How does a protein grip a surface where acidic side chains lie among aromatic and aliphatic ones? Covering nonpolar groups is generally favorable, but a carboxylate stripped of water needs a hydrogen bond or an opposite charge in return. This site on L-rhamnose mutarotase from Staphylococcaceae poses that problem to a 120-residue nanobody. All structures here are computed, and each reported effect rests on a prediction of interface quality, not on a measurement.

Target sequence: MRVELTKYRVKEGKSELVDEWVEYMHNHMDDVLMNLEGEKMFVETIFREAFNNVEYLYWYSVQDDVESDDAVSKTDLDEKHLEYWEKCIDKTFRPEDMKAEIVMIPERIKRAMNYSND

Starting nanobody: QVQLQESGGGLVQPGGSLRLSCAASGFTINPALLSWVRQAPGEGREWVSSILISSGKAFYAKSVKGRFTIARDNVKNTLYLLMDSLKSDDTAVYYCAKQRGFRPHGGVSWGQGTQVTVSS

Structure prediction before any mutation:
Amino acid sequence: MRVELTKYRVKEGKSELVDEWVEYMHNHMDDVLMNLEGEKMFVETIFREAFNNVEYLYWYSVQDDVESDDAVSKTDLDEKHLEYWEKCIDKTFRPEDMKAEIVMIPERIKRAMNYSND
Amino acid sequence: QVQLQESGGGLVQPGGSLRLSCAASGFTINPALLSWVRQAPGEGREWVSSILISSGKAFYAKSVKGRFTIARDNVKNTLYLLMDSLKSDDTAVYYCAKQRGFRPHGGVSWGQGTQVTVSS
Repeated sequence: MRVELTKYRVKEGKSELVDEWVEYMHNHMDDVLMNLEGEKMFVETIFREAFNNVEYLYWYSVQDDVESDDAVSKTDLDEKHLEYWEKCIDKTFRPEDMKAEIVMIPERIKRAMNYSND
Repeated sequence: QVQLQESGGGLVQPGGSLRLSCAASGFTINPALLSWVRQAPGEGREWVSSILISSGKAFYAKSVKGRFTIARDNVKNTLYLLMDSLKSDDTAVYYCAKQRGFRPHGGVSWGQGTQVTVSS
């Protein structure tokens, strides 16, 4: 099981487009969850922070160490997601990968994930 | 286990062409979102191109649009980056990556990458 956290910067002036991006994902949550299930992605959470008139996105994930051989179609969702990413994320800012020091997951929850012990 | 291995880099003069390859093992490329990313010395990673394998739709960074072409060979389980009209600014180590989840540039750094050097 891997736990990752990465910090991205939002392009100046793109705050409203990020709002639209988040709303799009909320409105397509069934498709989002299907994609995560097929990739053994147990949790994916996006946090947004505003600091000194600059916005950042923090991308937190918990996934299986082993990727499944995935056959799930995600065509329309991925195309739209990539378009938002291209328009919103400041690619001149180096993404910052944060070290996970401690991962605390209760045993009942680990068992519900099932995939970490195969 | 999922592995991606880049090859095809080299030294080329301005205006020249190269074809980069990304061989995939441990997974079927289809259906996946695959990307090329490059890193010049002392700089952050720069997204170059992505392809959505299921639809074949390709996306390019502004700096390479019209000069680079991303392509796939599902039989060989291989992704390509065809680079034409190369400029000195294209000098970098090129990496391929498979997206997992919705995180931009997601996944682990892949091997050593392949060095492209454009110099007269």

Numbering is sequential along each chain and follows no antibody scheme. The starting design is the current lead until a mutant surpasses it. Of its binding loops, CDR3 reaches across target strands and helices, while CDR1 and CDR2 meet the helical stretch from target Thr75 to Glu86.

The first mutant carries Phe27→Asn in CDR1, replacing a ring that only grazes target Asp69. It is predicted to engage the target less strongly than the current lead does. Asn27 makes the same marginal contact, so the contacts do not explain the loss. The ring may help to support the loop itself.

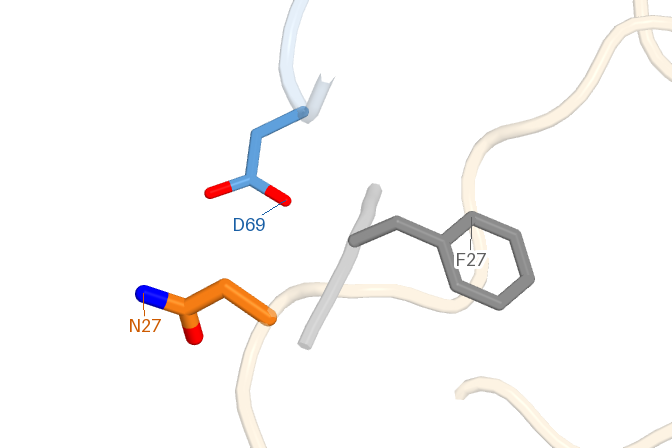
Phe27→Asn is shown near target Asp69, with the old side chain gray, the new one orange and the target blue. Here and below, any dashes link polar atoms that lie close in one sampled model; a bond that most other predictions lack is treated as absent in the text.

Ser54→Tyr/Phe59→Tyr alters CDR2, where the serine hydrogen-bonds to target Thr75 and the phenylalanine rests against target Leu82. In this mutant, the modelled hold on the target is weaker. Tyr59 touches target Glu79 as well as Leu82, but Tyr54 finds no lasting partner. Losing the serine's hydrogen bond is a plausible cause, although the two edits cannot be separated.

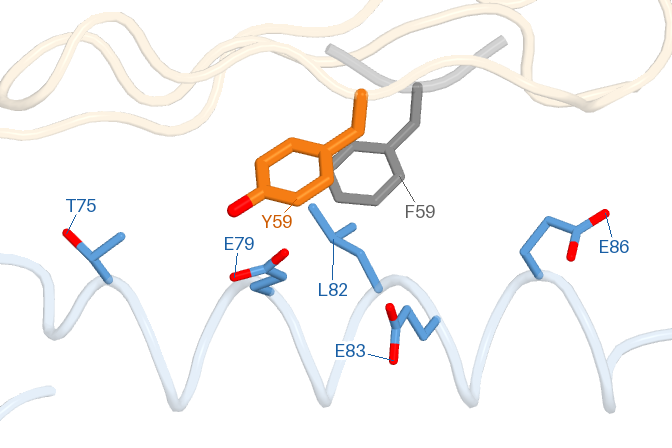
Phe59→Tyr is shown with target Glu79, Leu82, Glu83 and Glu86.

Arg100→Asn/Gly101→Leu moves to CDR3. The arginine hydrogen-bonds to the backbone of target Glu39, Lys40 and Asp64 and lies against target Met41, Gln63 and Glu67, despite the like charge of target Arg2 nearby. The glycine backbone bonds to target Glu39. If these edits are made, binding is expected to be far poorer. The mutant cannot be placed reliably on the target. A shorter residue at 100 may fall short of its partners, and a larger one at 101 may crowd the loop.

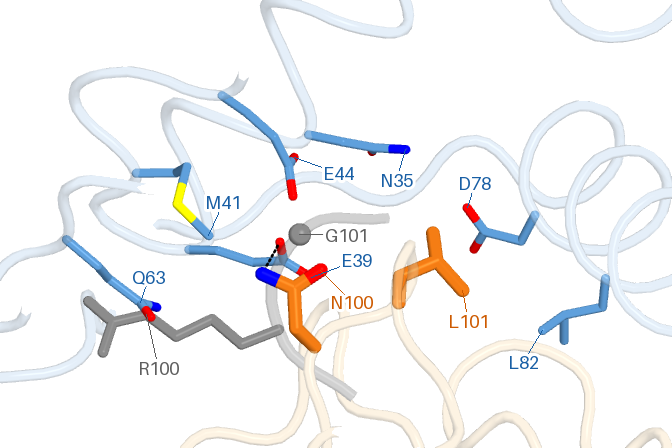
Arg100→Asn/Gly101→Leu is shown among target Glu39, Met41, Glu44 and Gln63.

Phe102→Asn replaces a CDR3 ring nestled among target Met25, Val32, Leu36, Leu77 and His81, at a position whose backbone bonds to target Glu44 and His81. Predicted binding remains comparable, and the current lead stays. Asn102 keeps the backbone bond to target Glu44 and makes hydrogen bonds to target Asn35, Glu44, His81 and the Val32 backbone. These polar contacts may offset the lost nonpolar packing.

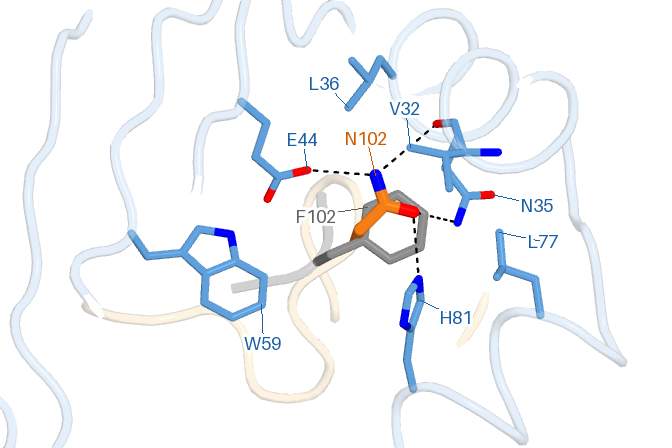
Phe102→Asn is shown with target Val32, Asn35, Glu44 and His81.

Lys57→Arg/Pro104→Phe spans two loops. The CDR2 lysine touches target Glu79 and forms a salt bridge with target Glu83, while the CDR3 proline sits against target Tyr8, Trp59 and Trp85. The result is predicted to be a looser binder than the current lead. No dependable pose emerges. Since arginine preserves the charge, suspicion falls on exchanging a compact, rigid proline for a bulky aromatic, but neither edit is tested alone.

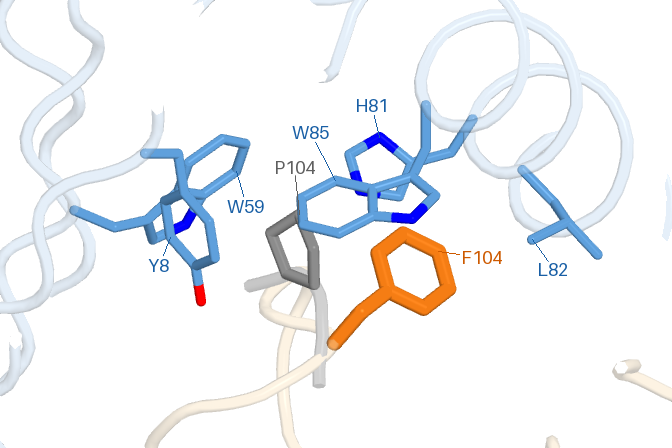
Pro104→Phe is shown beside target Tyr8, Trp59 and Trp85.

Arg103→Lys changes a CDR3 residue that pairs with target Glu4, lies along target Tyr8 and Trp59, and bonds through its backbone to target Glu44. For predicted binding, the edit is neutral, and it is not kept. Lys103 preserves those interactions and adds a hydrogen bond to target Thr6. Either long, positive side chain seems able to do the job.

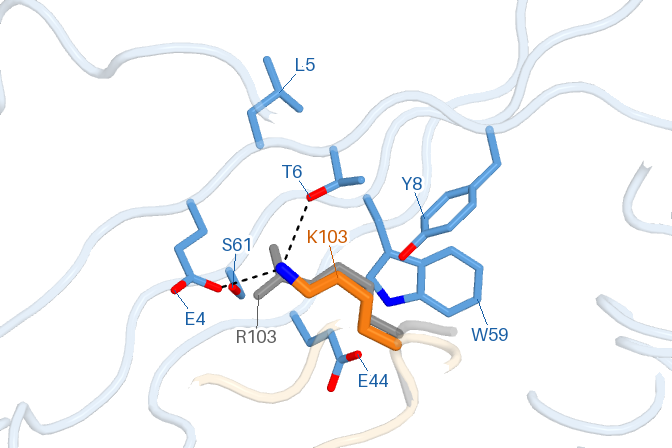
Arg103→Lys is shown with target Glu4, Thr6, Tyr8 and Trp59.

His105→Pro replaces a CDR3 residue that leans on target Trp85. This mutant is predicted to engage the target more strongly, and it becomes the current lead. Pro105 meets the same tryptophan. Elsewhere, binder Glu43 gains contact with target Arg94 and binder Leu52 with target Leu82, while binder Arg103 loses some packing. Proline restricts backbone rotation, so it may hold the loop nearer its bound shape.

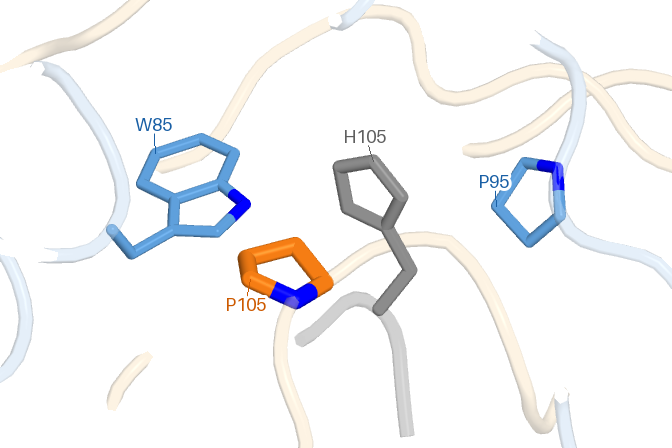
His105→Pro is shown near target Trp85 and Pro95.

Gly101→Arg puts a side chain on the CDR3 glycine whose backbone bonds to target Glu39. The computed hold on the target is much weaker, and the binder's position becomes uncertain. A positive charge near a glutamate looks attractive on paper, but this position probably needs the small size or backbone freedom of glycine.

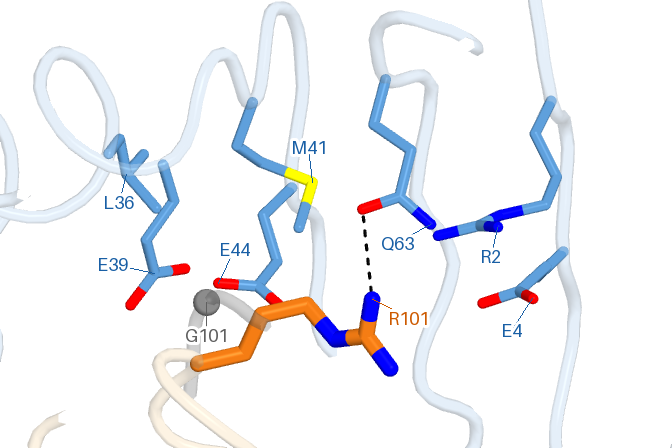
Gly101→Arg is shown among target Leu36, Glu39, Met41 and Glu44.

Phe102→Arg/Gly107→His changes the CDR3 ring lodged by target Val32, Leu36 and Leu77, together with a glycine that only skims target Tyr8 and Asp97. With both edits, binding is expected to be poorer. The binder shifts: Arg102 forms salt bridges with target Glu39 and Asp78, and His107 meets target Tyr8 and Pro95, but the binder's framework residues Glu43 and Glu46 lose contacts with target Arg94. The new pairings may not repay that displacement, though neither edit can be blamed alone.

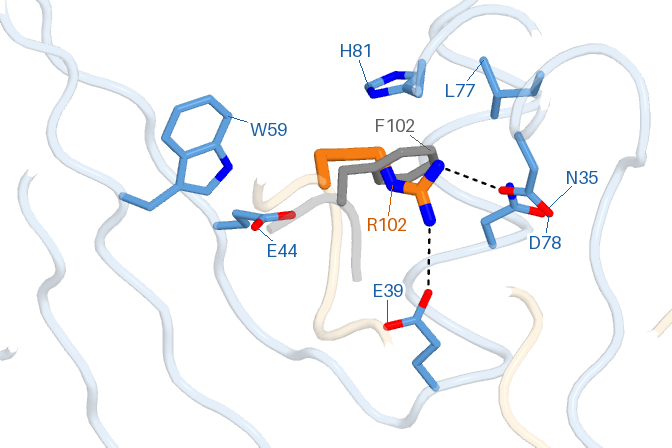
Phe102→Arg is shown with target Glu39, Glu44, Asp78 and His81.

Ser55→Lys alters a CDR2 serine that hydrogen-bonds to target Glu79. Predicted binding improves, and Lys55 joins Pro105 in the current lead. The lysine lies against target Thr75 and forms salt bridges with target Asp76 and Glu79. Its reach and charge probably suit this acidic end of the helix. Farther away, binder Val2 gains a backbone hydrogen bond with target Glu67.

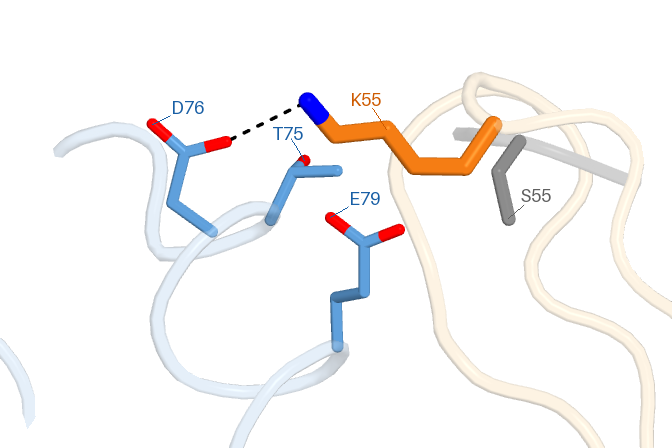
Ser55→Lys is shown beside target Thr75, Asp76 and Glu79.

Arg103→Lys is now made in this new background, where the arginine touches target Trp59 and hydrogen-bonds to target Ser61 and, through its backbone, target Glu44. The resulting binder is computed to be about as tight as the current lead, so arginine stays. Lys103 pairs with target Glu4 and bonds to target Thr6, while binder Leu33, Leu52 and Gly101 give up contacts. The gains and losses may roughly cancel.

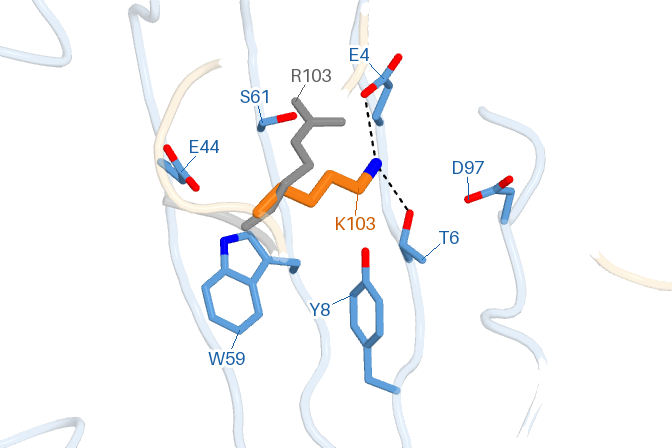
Arg103→Lys is shown with target Glu4, Thr6, Trp59 and Ser61.

Pro31→Leu/Val108→Gly replaces a CDR1 proline whose backbone bonds to target Thr75 and a CDR3 valine that rests on target Glu4. For modelled binding, the pair is beneficial, and both edits enter the current lead. Leu31 only brushes target Thr75, and Gly108 has no consistent target contact, so the local contacts do not explain the gain. The loops may settle differently, as binder Phe102 gains a backbone bond to target Trp59, but the credit cannot be divided between the edits.

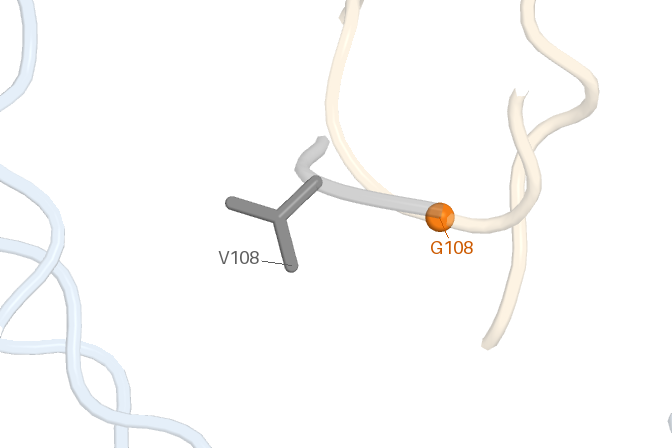
Val108→Gly is shown with the old binder laid onto the new pose and no target residue close enough to draw.

Gly101→Gln returns to the glycine, whose backbone now bonds to target Lys74 as well as Glu39. This mutant is predicted to engage the target far less strongly than the current lead does. Gln101 presses against target Asn35, Glu39 and Ser73 without those backbone bonds, and binder Gln1, Val2 and Phe27 lose contacts with the target loop from Val66 to Asp69. Since a neutral side chain also fares badly, bulk or backbone geometry is a likelier cause than charge.

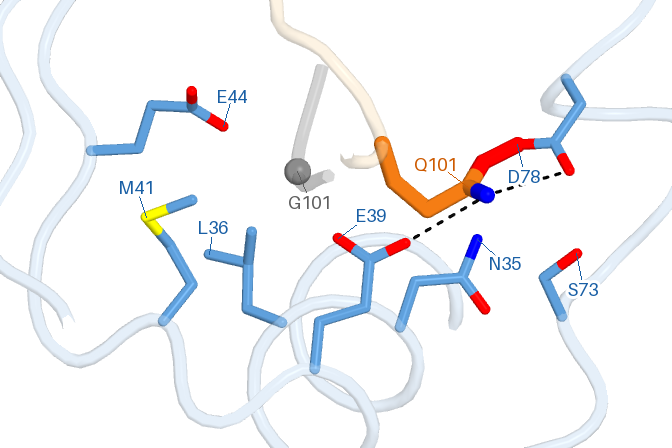
Gly101→Gln is shown among target Asn35, Glu39 and Ser73.

Arg103→Pro/Pro104→Phe alters neighbors in CDR3. The arginine pairs with target Glu4 and makes a backbone bond to target Glu44, and the proline fits against target Tyr8, Trp59 and Trp85. The predicted hold is much weaker, with no trustworthy pose to inspect. Proline at 103 has neither a charge nor a backbone NH to offer, and Phe104 may be too large. Both mutants containing Phe104 lose ground, but each carries another edit.

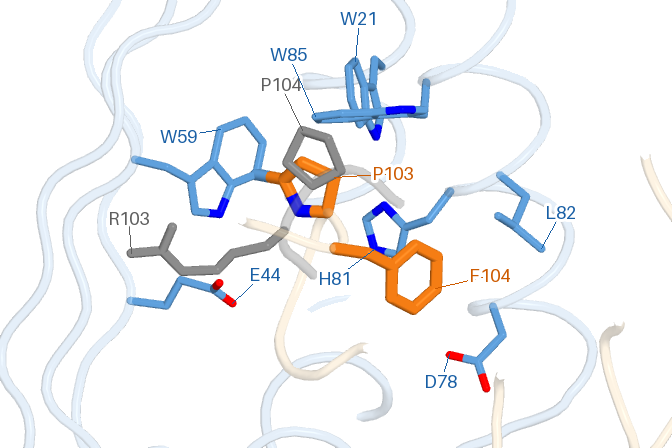
Arg103→Pro/Pro104→Phe is shown with target Glu44, Trp59, His81 and Trp85.

Phe102→Gln removes the ring from its present neighbors, target Val32, Leu36, Lys74 and Leu77. If this edit is made, binding is expected to be comparable, and it is not carried forward. Of those neighbors Gln102 touches only target Val32, yet its backbone bonds to target Glu44, Trp59 and His81 persist. The main chain may matter more here than the ring.

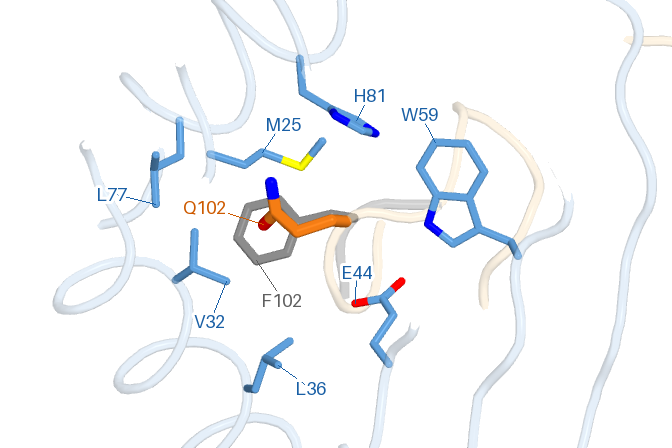
Phe102→Gln is shown with target Val32, Glu44, Trp59 and His81.

Phe102→Met puts a flexible, nonpolar chain in place of the same ring, beside target Val32 and Leu77. Computed binding remains about level, and phenylalanine is retained. Met102 contacts target Met25, Val32, Leu77 and His81 and keeps the same backbone bonds. It packs more widely than glutamine for no clear benefit, again suggesting that the backbone does much of the work.

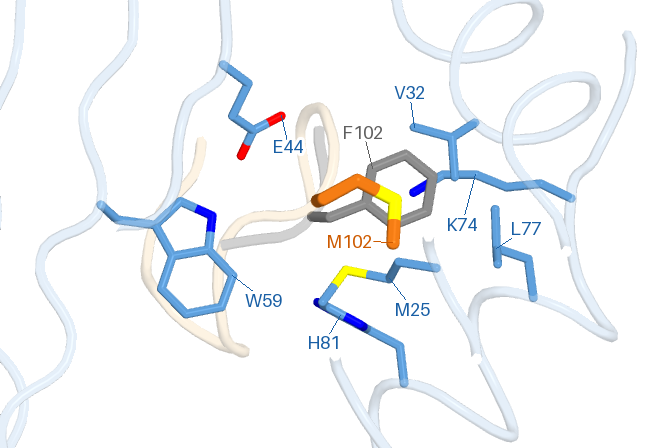
Phe102→Met is shown among target Met25, Val32, Leu77 and His81.

The best design overall carries Pro31→Leu/Ser55→Lys/His105→Pro/Val108→Gly. It is predicted to bind far better than the starting nanobody, and its interface is modelled with confidence.

Final sequence: QVQLQESGGGLVQPGGSLRLSCAASGFTINLALLSWVRQAPGEGREWVSSILISKGKAFYAKSVKGRFTIARDNVKNTLYLLMDSLKSDDTAVYYCAKQRGFRPPGGGSWGQGTQVTVSS

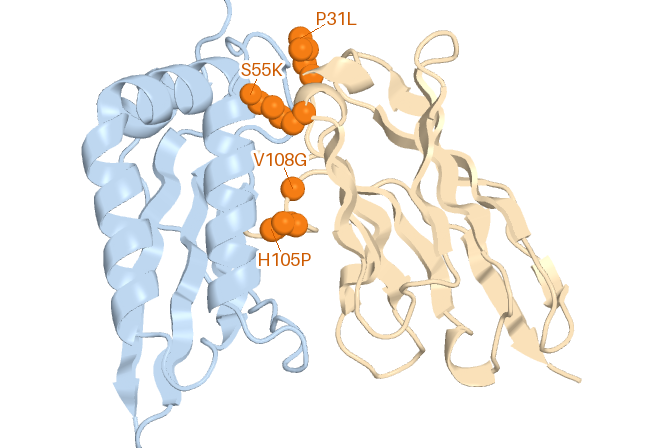
The final complex is shown with the target pale blue, the binder pale orange and the side chains that differ from the start as orange spheres.

The predictions favor a binder whose CDR3, from position 100 to 105, lays its backbone against target Glu39, Glu44 and His81. Glycine at 101 is the clearest requirement. Position 102 accepts uncharged side chains as different as phenylalanine, methionine, asparagine and glutamine, and 103 accepts arginine or lysine near target Glu4. Proline is favored at 105, against target Trp85. Binder Arg100 and Pro104 are well connected and prudent to keep, although neither is tested alone.

Around that core, the predictions favor positive charge in CDR2, with Lys55 and probably Lys57 facing target Asp76, Glu79 and Glu83, while the acidic framework residues Glu43 and Glu46 meet target Arg94. Binder Leu31 and Gly108 are supported only as a pair. The changes to avoid are asparagine at 27, the combinations Ser54→Tyr/Phe59→Tyr and Phe102→Arg/Gly107→His, the pairs containing phenylalanine at 104 and, above all, a large side chain at 101.